# Substitutions in a minibinder against the Escherichia coli inhibitor of g-type lysozyme

Target, the inhibitor of g-type lysozyme from Escherichia coli: AGKNVNVEFRKGHSSAQYSGEIKGYDYDTYTFYAKKGQKVHVSISNEGADTYLFGPGIDDSVDLSRYSPELDSHGQYSLPASGKYELRVLQTRNDARKNKTKKYNVDIQIK

Starting minibinder: SEERRRRILEEFRDFLAEMARRMEDDDFTPEQARRYFEYFFRRHGIDDEALIRLLYEMFVYHQRVGRDAIDELVAILEDFLRQ

Structure prediction before any mutation:
């Protein structure tokens, strides 16, 4: 099983950076609370690791990778509801079946 | 401009590599990939539907047959951008 982190921002900052490692089917979870209409931007150092958002107003998940059609023209995703969100870092099922290990750095920005 | 053209081509190459990785999974369908192609071109101000369809279809075909065609696809986009 992967780790679970409550996202914290330094005073006066809207972004936070974390390092992690996932293996196989495990995934890391980054939890934050936000309001409807806030904008989320995520970047990750290892393109083989994927970032998906779960939370209120999301039926399944939202792909937050830089090429996702869910993003606006500024690469941001506008949150559909207020509440608790989980950003999950995981790999494709193909890579997971091969029991691959992916190290990553993730930057999470909420404005 | 030459700088804009170069930037778009570099990003397209990176984009195609990402799509190839995603399509290794059974759950990432050609239909889903089409949405990513449309978003890529829209954010770069490219709205030529025939070009987008060509590049998308060539990419999907080559993925199906296991052939790396990234250089060929980038060359096609380069020719378009030069007009």
């Amino acid at each position: 099983a992967g780790k679970n982190v409550n996202v914290e921002f330094r005073k006066g900052h809207s972004s936070a950076q974390y390092s992690g490692e996932i293996k196989g089917y495990d995934y890391d979870t980054y939890t934050f609370y936000a309001k409807k209409g806030q904008k989320v931007h995520v970047s990750i150092s290892n393109e083989g690791a994927d970032t998906y958002l779960f939370g209120p107003g999301i039926d399944d998940s939202v792909d937050l990778s830089r090429y996702s059609p869910e993003l606006d023209s500024h690469g941001q995703y506008s949150l559909p509801a207020s509440g608790k969100y989980e950003l999950r870092v995981l790999q494709t099922r193909n890579d997971a079946r091969k029991n691959k290990t992916k190290k990553y750095n993730v930057d999470i920005q909420i404005k | 401009s030459e700088e804009r053209r170069r930037r778009i081509l570099e990003e397209f190459r990176d984009f195609l590599a990402e799509m190839a990785r995603r399509m290794e999974d059974d759950d990432f369908t050609p239909e889903q990939a089409r949405r990513y192609f449309e978003y890529f071109f829209r954010r770069h101000g490219i709205d030529d539907e025939a070009l987008i369809r060509l590049l998308y279809e060539m990419f999907v075909y080559h993925q199906r047959v296991g052939r790396d065609a990234i250089d060929e696809l980038v060359a096609i986009l380069e020719d378009f951008l030069r007009q």

All structures and effects on binding were predicted computationally rather than measured.

## The periphery and the contacts around target Y67 and P69

The first variant, A to S at position 69 of the binder, matched the starting design in silico. Neither side chain made a steady target contact from this loop position, and the starting design remained the baseline.

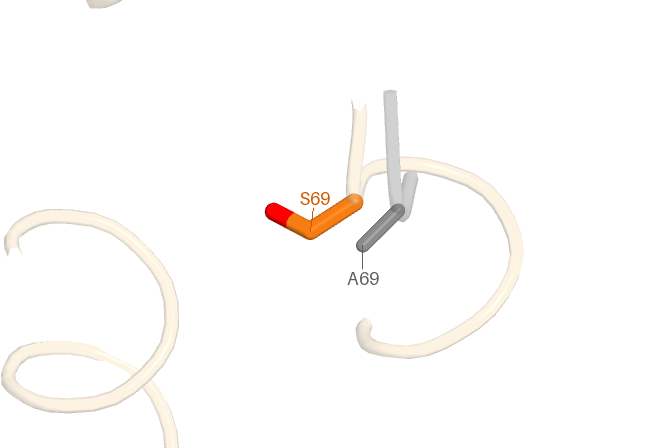
A to S at binder position 69, with the old side chain gray and the new one orange; target residues, blue in other close-ups, are too distant to appear. The close-ups each come from a single predicted structure, whose polar contacts are dashed; the text goes by what most predictions agree on, which may be fewer bonds.

Combining D to I at position 14 with R to V at position 43 also left predicted performance about unchanged. Position 14, in helix 1, stayed at the fringe of the interface. In helix 2, V43 gave up the arginine's hydrogen bond to the backbone of target R66 and its packing against target Y67, at no evident net cost.

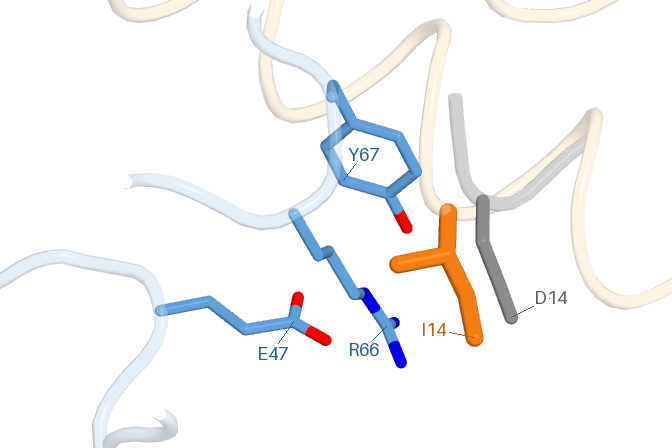
D to I at binder position 14, beside target E47, R66 and Y67.

A to R at position 75 performed on a par with the baseline in silico. This helix 4 position had no lasting target contact in either form. Contacts gained elsewhere, including a salt bridge between binder D14 and target R66, brought no advantage.

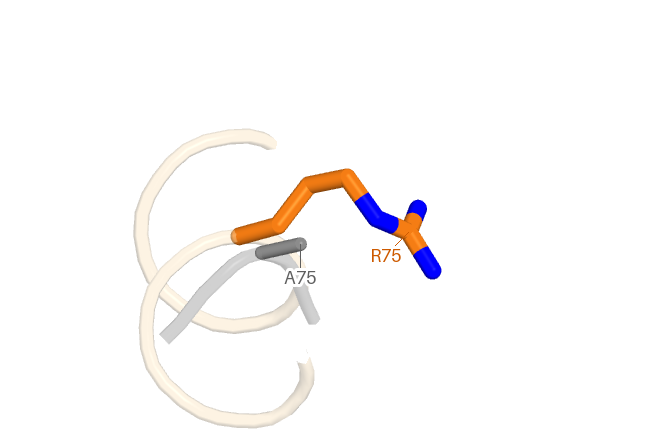
A to R at binder position 75, with no target residue near enough to draw.

A variant with D to A at position 14 and R to I at position 35 underperformed in silico. Local contacts did not explain this, since A14 still grazed target R66 and Y67, and I35 in helix 2 still rested on target P69. Changes elsewhere, including loss of the salt bridge between binder R22 and target D50, may have contributed.

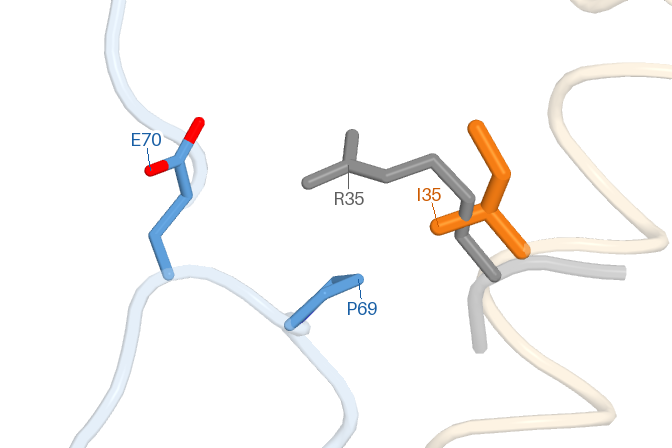
R to I at binder position 35, with target P69 and E70.

Changing Y to I at position 39 made little difference in silico. The helix 2 tyrosine had lain against target Y67, S68, P69 and L71 and hydrogen-bonded to the D72 backbone, whereas isoleucine reached only P69. Binder R43 gained hydrogen bonds to the backbone of target S68 and L71, which may have compensated.

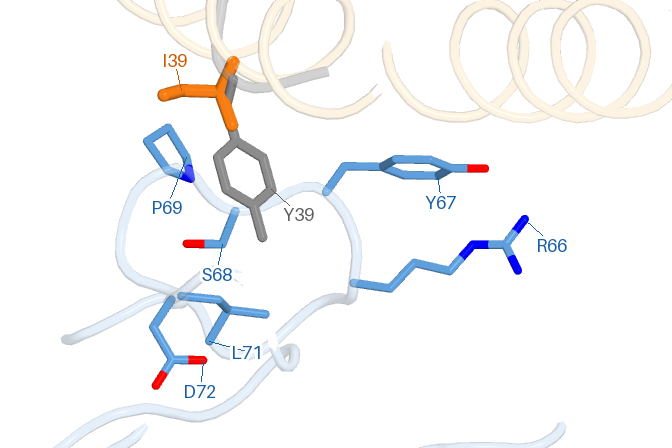
Y to I at binder position 39, with target residues including Y67, P69, L71 and D72.

Together, D to M at position 14 and F to M at position 15 underperformed the baseline in silico. M14 remained marginal, while M15 kept the packing against target Y67 but lost a backbone hydrogen bond to it. Binder E18 also lost contact with that tyrosine. A flexible methionine may support the target ring less well than phenylalanine, although neither substitution was tested alone.

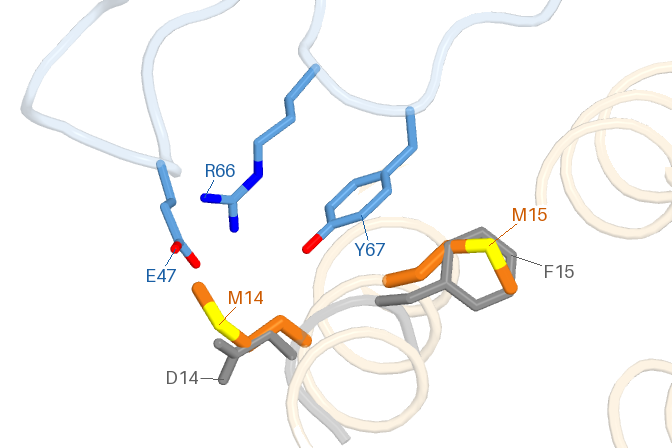
D to M at binder position 14 and F to M at position 15, near target E47, R66 and Y67.

The substitution Y to I at position 36 underperformed by a wide margin in silico. From helix 2, Y36 had hydrogen-bonded to target D63 and packed against Y67, S68 and P69. With isoleucine, no reliable bound arrangement was predicted, suggesting that a short, branched side chain could not replace the ring on this target loop.

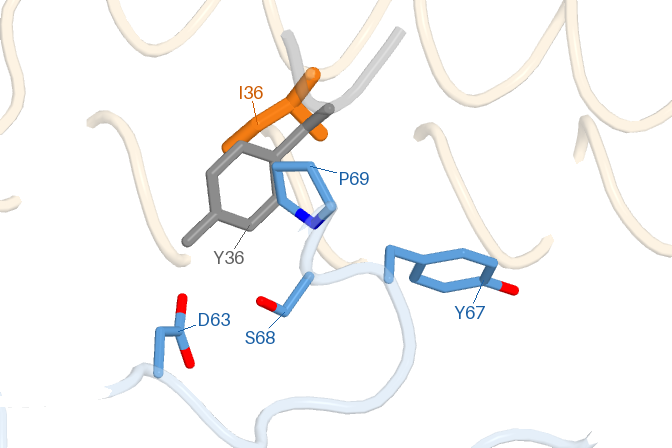
Y to I at binder position 36, with target D63, Y67, S68 and P69.

Pairing D to S at position 14 with H to R at position 44 was neutral in silico. Serine, like aspartate, only brushed target R66 and Y67, and position 44 in helix 2 formed no stable contact before or after. The starting design was still the baseline.

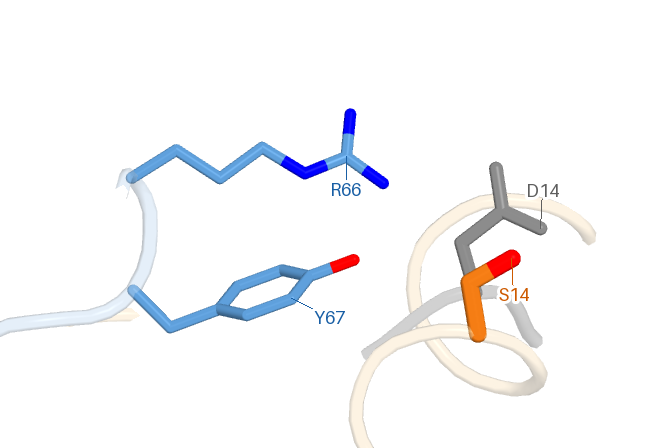
D to S at binder position 14, next to target R66 and Y67.

## The acidic patch at target E47 and D50, and neighbouring sites

With R to T at position 21, the design underperformed in silico. The helix 1 arginine had formed a salt bridge with target D50, hydrogen-bonded to the E47 backbone and lain against G48. The short, uncharged threonine kept none of this, and binder D25 also lost its contacts with target T92 and R93. The arginine's reach and charge therefore seemed to suit this acidic patch.

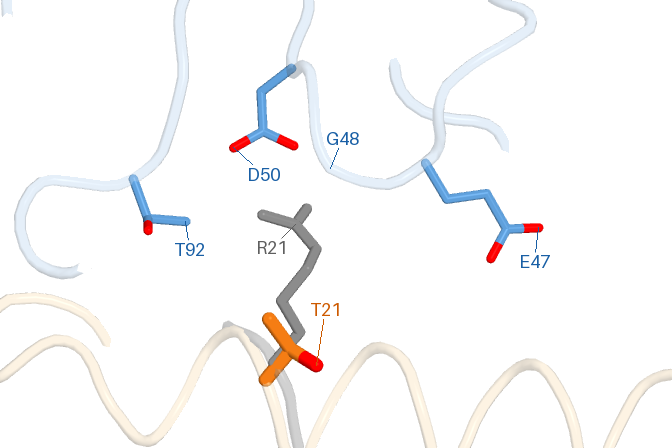
R to T at binder position 21, with target E47, G48, D50 and T92.

E to I at position 18 slightly outperformed the baseline in silico. Glutamate in helix 1 had held a negative charge close to target D50. Isoleucine kept the packing against target Y67 and added contact with E47, so relief of repulsion and a more nonpolar surface were plausible reasons. This variant became the baseline.

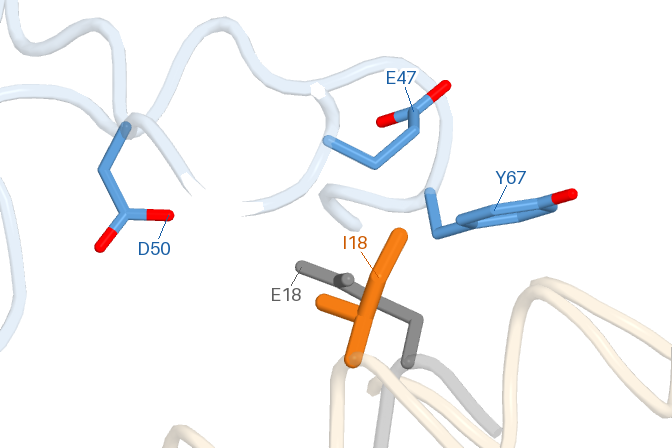
E to I at binder position 18, among target E47, D50 and Y67.

On that background, Y to L at position 36 underperformed severely in silico. The binder could no longer be placed on the target with confidence. As with isoleucine, hydrophobicity alone appeared insufficient to replace the tyrosine against target Y67, S68 and P69.

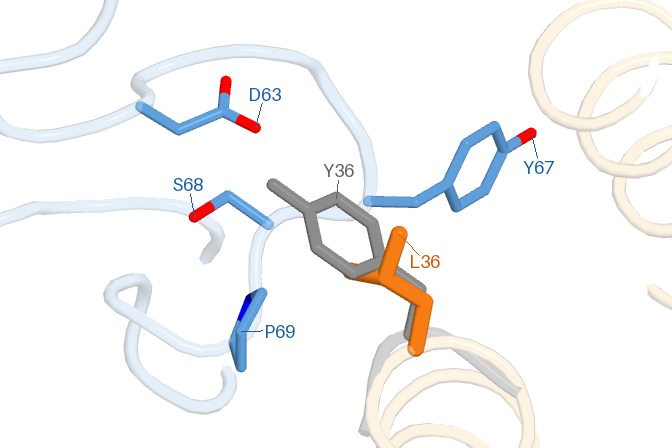
Y to L at binder position 36, with target D63, Y67, S68 and P69.

D to R at position 14 came out level with the baseline in silico and was not retained. Where aspartate had only skimmed target Y67, arginine packed against target E47 and formed a salt bridge with it. It also approached the positive charge of target R66, so attraction and repulsion may have cancelled.

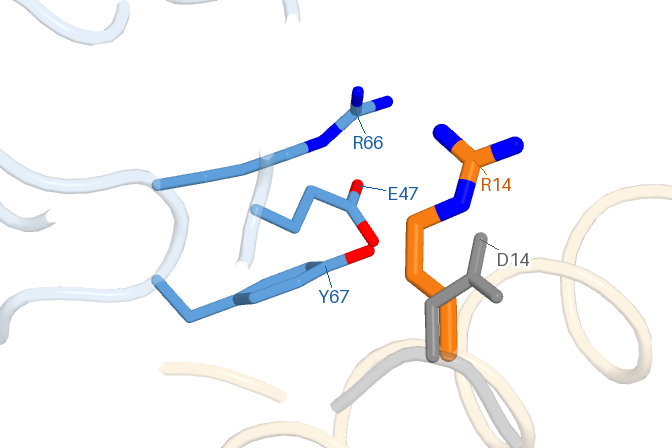
D to R at binder position 14, with target E47, R66 and Y67.

A variant combining F to Q at position 15 with Y to M at position 36 greatly underperformed in silico. Both original rings had packed against target Y67, and without them the predicted complex was unreliable. The result agreed with the earlier replacements of binder Y36, but the share due to Q15 could not be separated.

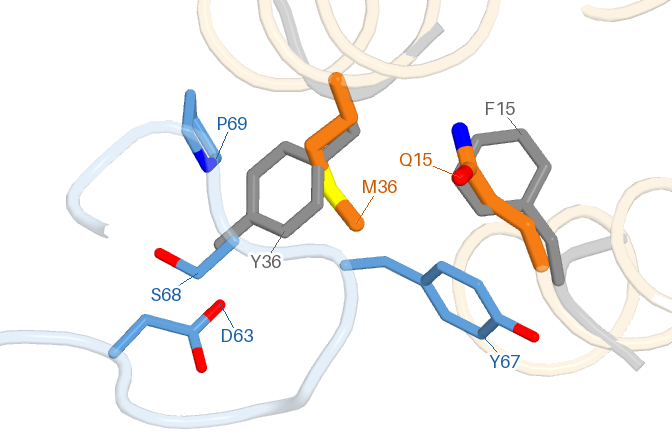
Y to M at binder position 36 and F to Q at position 15, with target D63, Y67, S68 and P69.

When D to R at position 14 was joined by E to Q at position 24, the variant outperformed the baseline slightly in silico. R14 again paired with target E47 while lying near R66. In helix 1, Q24 preserved the hydrogen bond and packing with target N94 but removed a negative charge beside target D95. Since R14 alone had been neutral, the gain probably came from this charge removal, alone or in concert with R14. Both substitutions were carried forward.

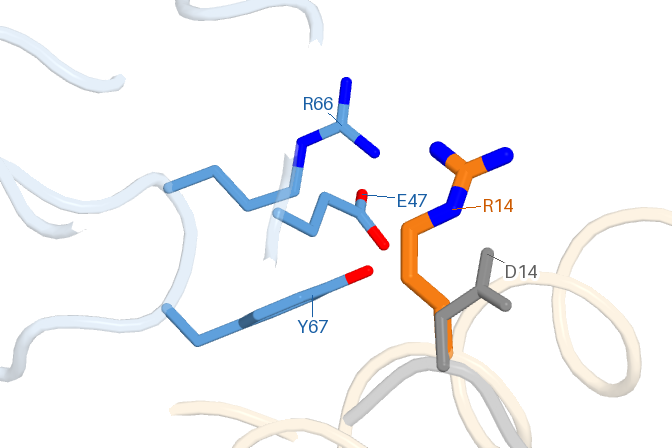
D to R at binder position 14, shown against target E47, R66 and Y67.

## The target loop from D63 to D72 and its surroundings

Y to F at position 36 performed about as well as the new baseline in silico. Phenylalanine lost the hydrogen bond to target D63 but still covered Y67, S68 and P69. Set against the isoleucine and leucine variants, this pointed to the aromatic ring as the important feature and the hydroxyl as dispensable. The baseline kept Y36.

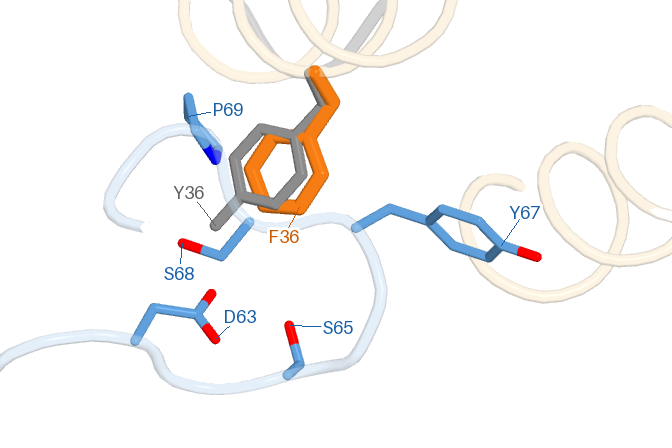
Y to F at binder position 36, with target D63, S65, Y67, S68 and P69.

Introducing R to Y at position 21 and Y to Q at position 39 gave a variant that underperformed in silico. Y21 hydrogen-bonded to target D95, K102 and the G48 backbone, but the salt bridges from binder positions 21 and 22 to target D50 both disappeared. Q39 touched target P69 and hydrogen-bonded to the L71 backbone. Lost charge pairing at target D50 would fit the earlier threonine result, although neither substitution was isolated.

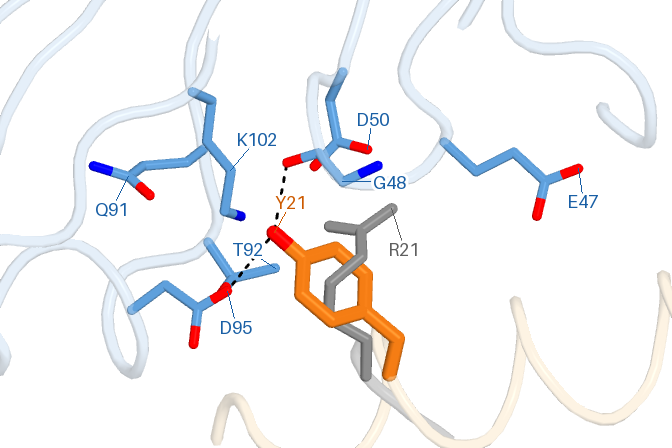
R to Y at binder position 21, with target residues including G48, D50, T92, D95 and K102.

The single substitution Y to A at position 39 outperformed the baseline in silico and was adopted. Of the tyrosine's broad contacts, alanine kept only target P69, while binder R43 gained hydrogen bonds to the backbone of target S68 and L71. Those bonds had also appeared with I39 and Q39, so they could not alone explain the gain. The smaller side chain may have let helix 2 settle more comfortably against the loop.

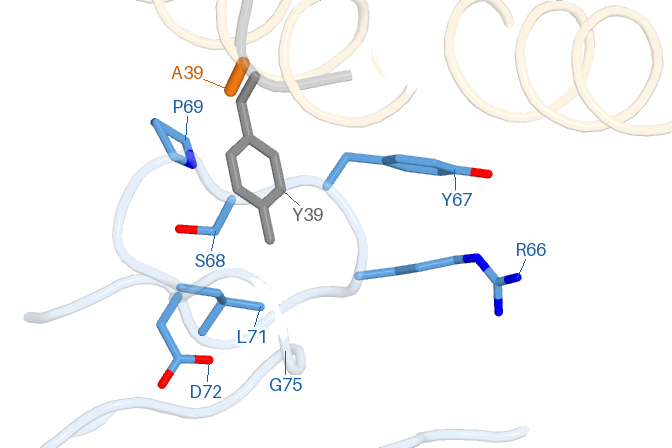
Y to A at binder position 39, with target residues including Y67, S68, P69, L71 and D72.

I to F at position 18, together with H to N at position 44, outperformed that baseline in silico, and both were kept. F18 packed against target S65 and Y67 instead of E47 and Y67. Nearby, binder R22 lost its hydrogen bond to target S65, gained one to Y52 and packed against D50 and Y52. N44 made no steady target contact, so the new ring offered the more direct explanation, but the two effects were not separated.

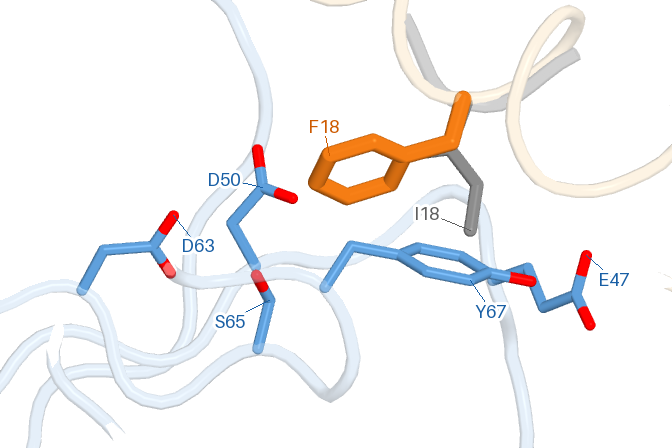
I to F at binder position 18, among target E47, D50, D63, S65 and Y67.

## The interface as a whole

This last variant was the best of the series and far outperformed the starting design in silico. It differed from the start in carrying R14, F18, Q24, A39 and N44.

Final minibinder: SEERRRRILEEFRRFLAFMARRMQDDDFTPEQARRYFEAFFRRNGIDDEALIRLLYEMFVYHQRVGRDAIDELVAILEDFLRQ

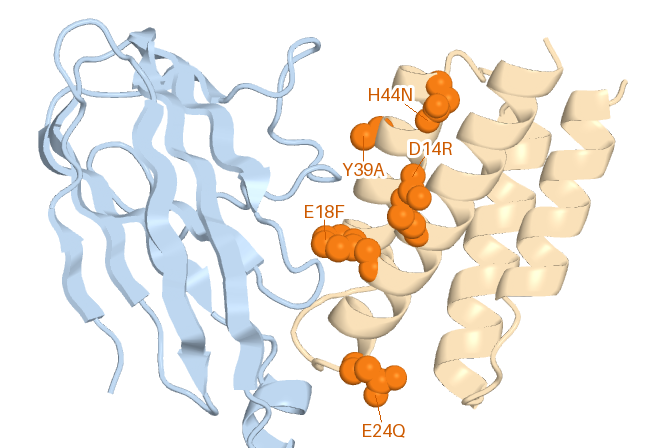
The final complex, with the target pale blue, the binder pale orange and the side chains that differ from the start as orange spheres.

The predictions favored an aromatic cluster around target Y67, supplied by binder F15, F18, Y36 and F40. The evidence was strongest at position 36, where tyrosine or phenylalanine served; F40 was never varied. Binder R21 and R22 provided long, positive side chains for target D50, with R22 also reaching D63. Binder D25 and D27, likewise never varied, engaged the region around target R93.

Uncharged residues were preferred at binder positions 18 and 24, near target D50 and D95, and a small one at position 39, against target P69. Positions 14, 69 and 75 tolerated the single substitutions tried. The predictions argued against aliphatic side chains at position 36, losing the arginine at position 21, and placing acidic side chains beside the target's aspartates.